User: The target is a YhcH/YjgK/YiaL family protein from Pleomorphomonas.

Target sequence: MLKGSMDDAAWRAGLPAALRHMLERLADPALRQAPAGRRDLDGDAFLMVNDYATQPAEALRAESHRRYCDVQVMLEGAEQVGWAALAGDPDAAYDAAGDVAYHVPGPVLAWHAFTAGDVFVFAPDDIHLPGVALHRPARVRKLVGKLPWTTLAGDWPPAAG

Starting minibinder: MEMTDEEKIEEAEKQLENLWEQFAGGQLENLKSLKDGEERNPEAVKRLKEVDEKMKALYENPPPDALERWHELMEEFFELIDIIWPEE

The two are predicted to dock like this:
């Protein structure tokens, strides 16, 4: 897992090229007002504009992906996101069409605040539970860039910044 | 570029599969915070449930303009969330 900020130009400049290019696409100001939905990018990469209400953790499921790395950028609002390292066992519940495995019961999670300008990068071995309400249901607008893991795996984890 | 009705429905099915999974709407009855919302503003919660039912109908059987209708309903949903749980 990586954690950073769109406002930290030095941190962004030190990232692998695939991540830098994805963050450049996610920085497009037009996305702030764009309708929720999926937009295809070059190759197999895509991005989603996500627009949802935060919920209590018990209403949500921890997830991981195999084909894609998540590059998440908070545009508006705030949530908690839970994280744990995947223990390495294959998940028999993996949905290949959706590229998702749900972890129920989930592992013990480390919790992070995810507020406007924050960036999280989740690799396939990063279990994450996003969308958790801080106090009450609230709207968030969040970008999720999906990078094929094959484009990043050789540069993962990035050198210490 | 103008799409046929069949092409519009196919695109709507593709987009709504992801939008419904990520949107909180279909989980309203499971939200413990919804009881708090009913105490705060029962009329707004009634409207929220009506919007959620309309969004579910679009997901289950999308007409050619389903995505336009979805985005309109989504904005109404969030206006209601802000009425029930206002920003501080």
């Amino acid at each position: 897992m990586l954690k950073g900020s769109m406002d930290d130009a030095a941190w962004r400049a030190g990232l692998p090229a695939a991540l830098r290019h994805m963050l450049e696409r996610l920085a497009d100001p037009a996305l702030r007002q764009a309708p929720a939905g999926r937009r295809d990018l070059d190759g197999d990469a895509f991005l989603m504009v996500n627009d949802y209400a935060t919920q209590p953790a018990e209403a949500l499921r921890a997830e991981s992906h195999r084909r894609y790395c998540d590059v998440q950028v908070m545009l508006e609002g705030a949530e908690q996101v839970g994280w744990a390292a995947l223990a390495g066992d294959p998940d028999a519940a993996y949905d290949a069409a959706g590229d998702v495995a749900y972890h129920v019961p989930g592992p013990v999670l480390a919790w992070h605040a995810f507020t406007a300008g924050d960036v999280f990068v989740f690799a396939p071995d990063d279990i994450h539970l996003p969308g958790v309400a801080l106090h009450r249901p609230a709207r968030v607008r969040k970008l999720v860039g999906k990078l094929p893991w094959t484009t990043l795996a050789g540069d993962w984890p990035p050198a210490a910044g | 570029m103008e799409m046929t009705d069949e092409e519009k429905i196919e695109e709507a099915e593709k987009q709504l599969e992801n939008l419904w999974e990520q949107f909180a709407g279909g989980q309203l009855e499971n939200l413990k915070s919804l009881k708090d919302g009913e105490e705060r503003n029962p009329e707004a919660v009634k409207r929220l449930k009506e919007v959620d039912e309309k969004m579910k109908a679009l997901y289950e059987n999308p007409p050619p303009d389903a995505l336009e209708r979805w985005h309109e309903l989504m904005e109404e949903f969030f206006e209601l969330i802000d009425i029930i749980w206002p920003e501080e």

Reply: Every structure and binding outcome here comes from prediction rather than measurement.

User: Does the mutant with binder changes K32E and E87Q outperform the starting design?

Reply: No, predicted performance is on par, so the start remains the incumbent. Binder position 32 only grazes target E58 with either charge, and Q87 merely brushes target P137 and A138. Both seem peripheral. Binder Q27 gains a hydrogen bond to the target's A53 backbone, without evident benefit.

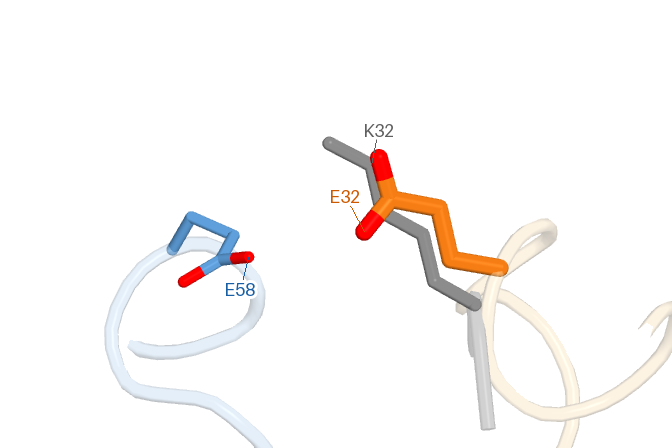
K32E beside target E58, with the old side chain gray, the new one orange and the target blue. Here and below, any dashes link polar atoms that lie close in one sampled model; only those that persist from model to model count as bonds in the text.

User: Is the Q15L and L31F mutant a weaker or stronger partner?

Reply: Weaker, by prediction. Leucine touches target G37 but cannot make Q15's hydrogen bond to the target's R38 backbone. F31 reaches beyond target Q55 to T54, P56 and P137, yet the pose shifts, and binder L19 and H71 both lose target A36. The incumbent stays.

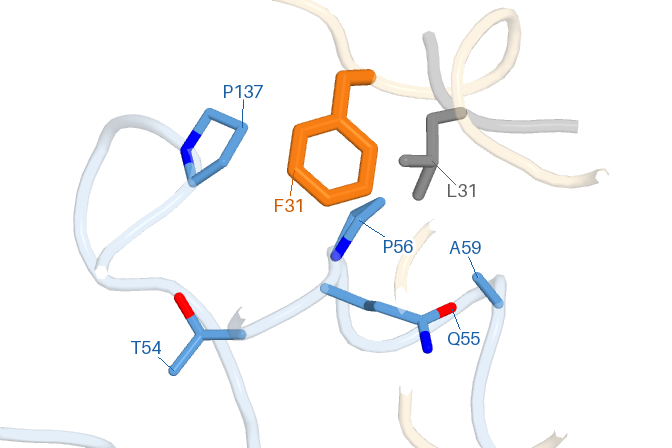
L31F with target T54, Q55, P56 and P137.

User: Is the binder improved by E75M and F78Y?

Reply: It appears not; predicted binding worsens greatly. In the incumbent's fourth helix, E75 forms a salt bridge with target R139, while F78 lies against target D51, Y52, A53 and R139. The mutant removes the charge and adds a hydroxyl, but it has no reliably modelled pose to show which matters.

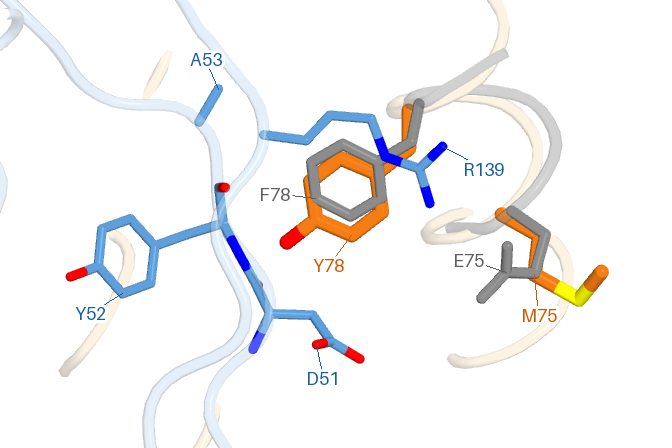
F78Y and E75M with target D51, Y52, A53 and R139.

User: Do F78Y and P86E push affinity up or down?

Reply: Far down, in the prediction, again without a dependable pose. The binder's loop residue P86 only skims target R136, so suspicion falls on the recurring F78Y. Its hydroxyl may fit poorly, though neither mutant isolates it.

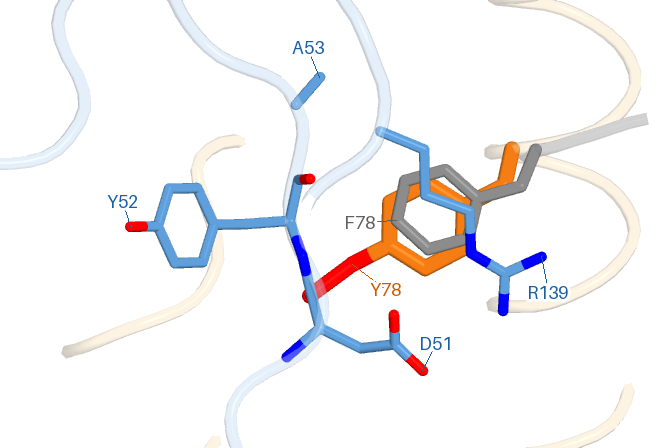
F78Y with target D51, Y52, A53 and R139.

User: Any binding penalty from N18F and W85Y?

Reply: None; it's a predicted bonus, and this mutant becomes the incumbent. In the binder's first helix, N18 hardly reaches target R38, whereas F18 rests against R38 and M48, whose long side chains suit an aromatic ring. Y85 keeps tryptophan's contacts with target R136 and P137. The added packing suggests F18 contributes, but either change could help.

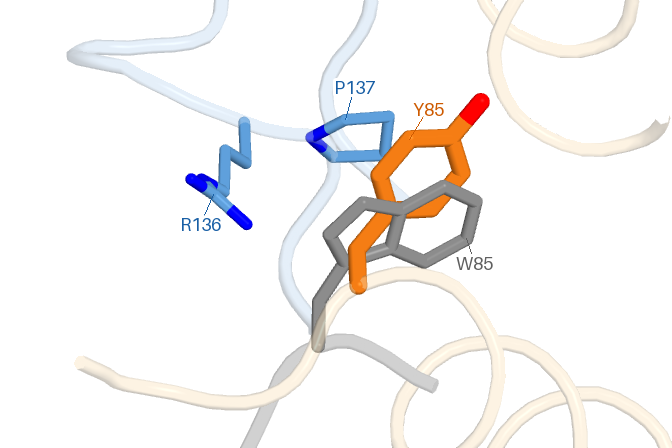
W85Y with target R136 and P137.

User: Classify F23Q with D52L as affinity-enhancing, affinity-reducing or neutral.

Reply: Affinity-enhancing, as modelled, and both changes carry forward. Binder position 23, in the first helix, trades packing against target Y52 for contact with N50 and a hydrogen bond to the D51 backbone. An amide plausibly suits the backbone groups of this target strand. Binder position 52, in the third helix, has no lasting target contact before or after, so contacts cannot explain any part it plays. Binder M74 loses target A36 and D51.

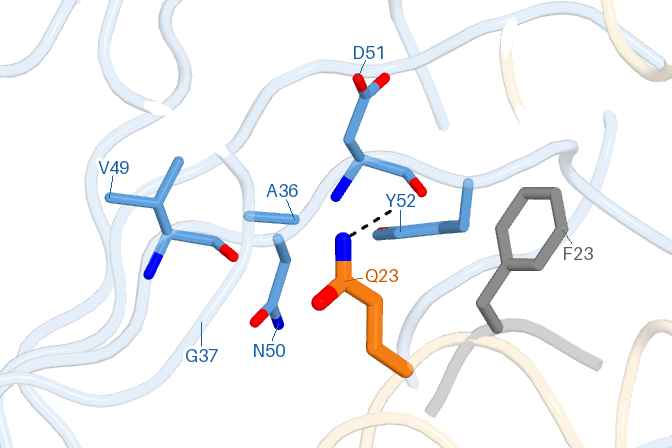
F23Q with target N50, D51, Y52 and their neighbours.

User: Is it correct that adding Q27W and H71Y outperforms the incumbent?

Reply: Yes, it is predicted to, and this mutant takes over. Q27 only brushes the target, while the broad W27 ring spans target A53, Q55 and P137 from the first helix. In the fourth, Y71 keeps histidine's packing against target P35 and A36 and adds a hydrogen bond to the A36 backbone. Binder I81 also gains target A53. Both changes add contacts, so the credit cannot be divided.

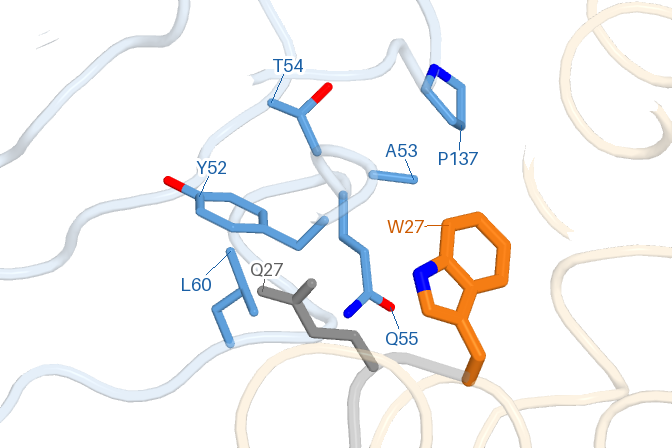
Q27W with target A53, Q55, P137 and nearby residues.

User: Do N30L and F78Q make a weaker or stronger partner?

Reply: Much weaker, the prediction says. Q78 retains target R139 but gives up D51, Y52 and A53. The salt bridge to R139 also passes from binder E75 to D82. In a binder loop, L30 settles against target A59, which N30 only grazes, but that apparently cannot make up for the missing ring.

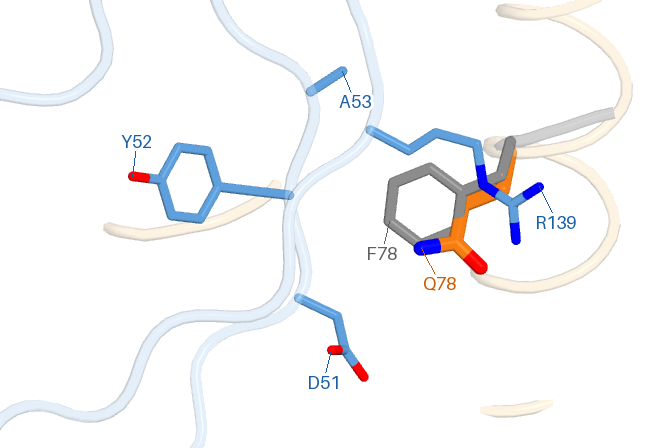
F78Q with target D51, Y52, A53 and R139.

User: Is the incumbent improved by L19S and Y85M?

Reply: No, computed binding is far worse. M85 preserves tyrosine's contacts with target R136 and P137, but the small, polar S19 loses leucine's packing against target A36. The pose shifts, binder Q15 and Q22 switch hydrogen-bond partners, and W27 leaves target A53. L19 may therefore help seat the first helix.

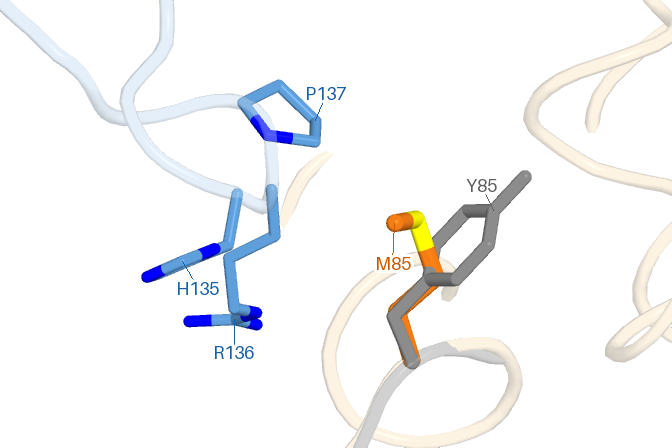
Y85M with target H135, R136 and P137, the old binder laid onto the new pose.

User: In your opinion, do W27V and F77L move affinity up or down?

Reply: Down, as modelled. W27 covers target A53, Q55 and P137, and F77 also meets A53, while neither smaller replacement holds a steady contact. Binder Q22 picks up target D51 and Y52 without rescuing the mutant. Hydrophobic character seems insufficient here without reach.

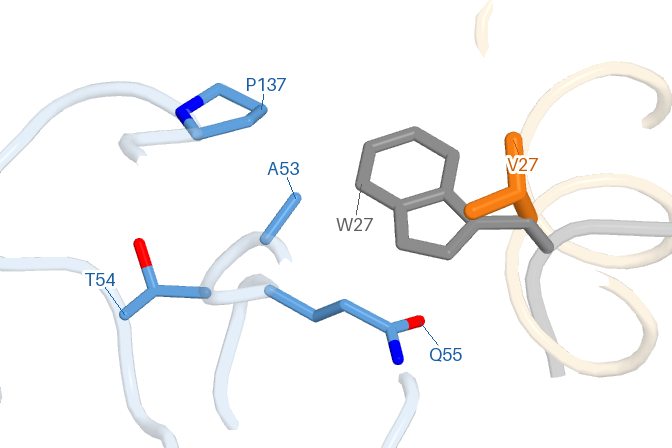
W27V with target A53, T54, Q55 and P137.

User: Any penalty from Q15L and E75I?

Reply: Yes, a large predicted penalty. These nonpolar side chains can form neither Q15's hydrogen bond to the target's R38 backbone nor E75's salt bridge with target R139. Losing a polar anchor on each of two helices is a plausible cause, though the mutant's pose is too uncertain to inspect.

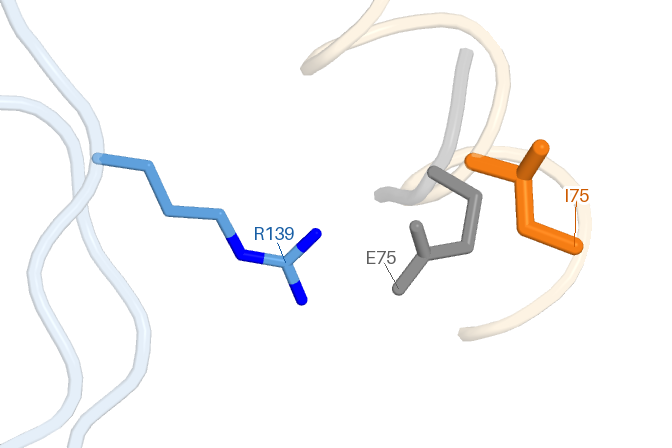
E75I with target R139, the mutant laid onto the earlier design's pose.

User: How would you classify N30L with F78V?

Reply: Sharply affinity-reducing, by prediction. The short, branched V78 touches only target R139, and binder E75 loses its salt bridge to that residue. L30 just skims target Q55 and P56. The losses echo F78Q, pointing to the absent ring, although both mutants also carry N30L.

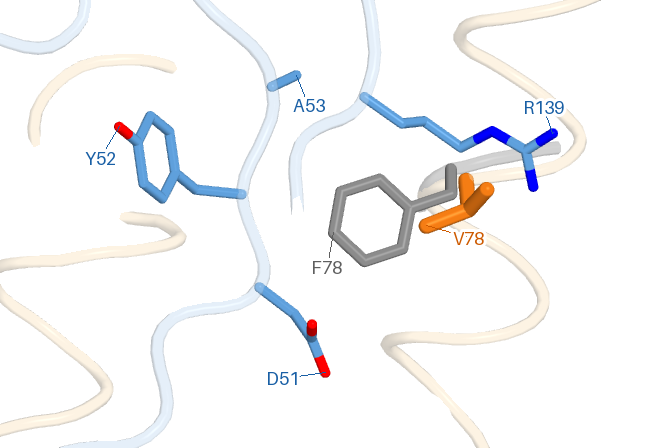
F78V with target D51, Y52, A53 and R139.

User: Does the K14P and E75H mutant outperform the incumbent?

Reply: No, it is predicted to underperform. H75 loses the salt bridge with target R139 and finds no steady replacement, while binder Y71 loses packing against target A36. Binder position 14 has no stable target contact either way, but proline could disturb the first helix.

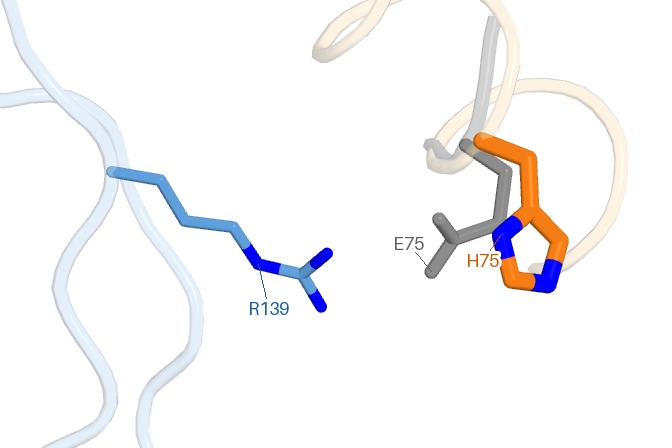
E75H with target R139.

User: Is the F78L and Y85N mutant weaker or stronger?

Reply: Weaker, in the prediction. L78 keeps target Y52, A53 and R139 and adds a backbone hydrogen bond to R139, but loses D51. N85 still meets target R136 and P137 without Y85's backbone hydrogen bond, and binder F77 leaves target A53. Leucine's fuller coverage may explain why this drop is milder than with glutamine or valine.

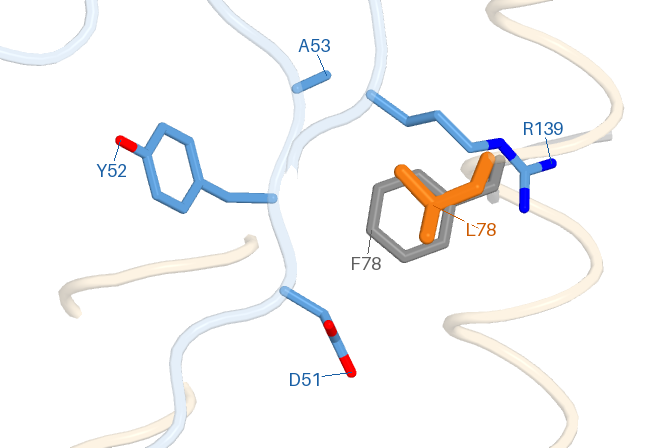
F78L with target D51, Y52, A53 and R139.

User: Do Q15F and E87F improve the binder?

Reply: It appears not; expected binding falls steeply. F15 lies against target A36 and G37 but forfeits the hydrogen bond to the R38 backbone, and binder Q22 loses its bond to target N50. F87 makes fuller contact with target R136 than glutamate does, yet the extra packing seems a poor exchange for those bonds.

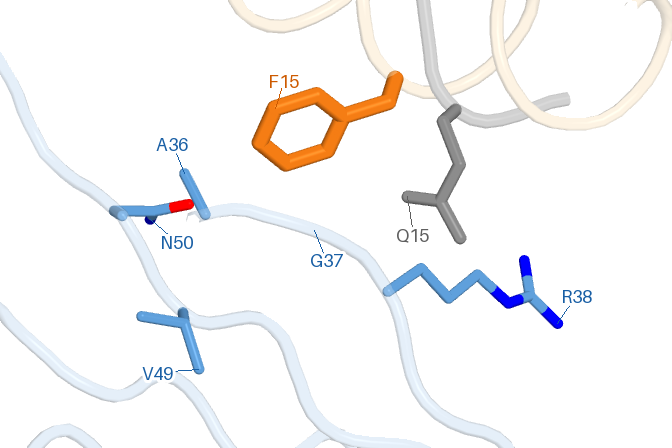
Q15F with target A36, G37, R38, V49 and N50.

User: Which design comes out best?

Reply: The one carrying N18F, F23Q, Q27W, D52L, H71Y and W85Y. It has a confidently modelled interface and is predicted to bind far better than the start.

Final sequence: MEMTDEEKIEEAEKQLEFLWEQQAGGWLENLKSLKDGEERNPEAVKRLKEVLEKMKALYENPPPDALERWYELMEEFFELIDIIYPEE

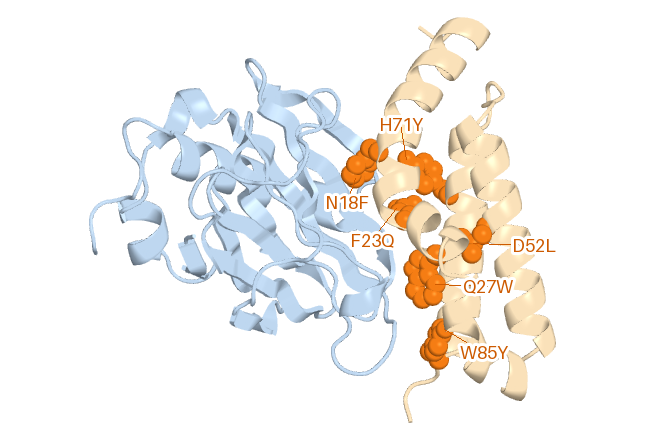
The final complex, with the target pale blue, the binder pale orange and the changed side chains as orange spheres.

User: What does this target want from a binder?

Reply: The predictions favor aromatic packing supported by well-placed polar contacts, though paired changes leave individual roles inferred. On the binder's first helix, they favor glutamines at 15, 22 and 23, hydrogen-bonding respectively to the target's R38 backbone, N50 and D51 backbone. Around them, large hydrophobic side chains cover the surface: F18 on target M48, L19 on target A36, and W27 across target A53, Q55 and P137.

On the fourth helix, they favor phenylalanine at 78 against target D51, Y52, A53 and R139, with glutamate at 75 pairing with that arginine. Binder Y71 meets target P35 and A36, F77 meets target A53, and the loop's Y85 meets target R136 and P137.

They disfavor replacing F78, even with tyrosine, removing the charge at 75, making 15 hydrophobic, or shrinking 19, 27 and 77.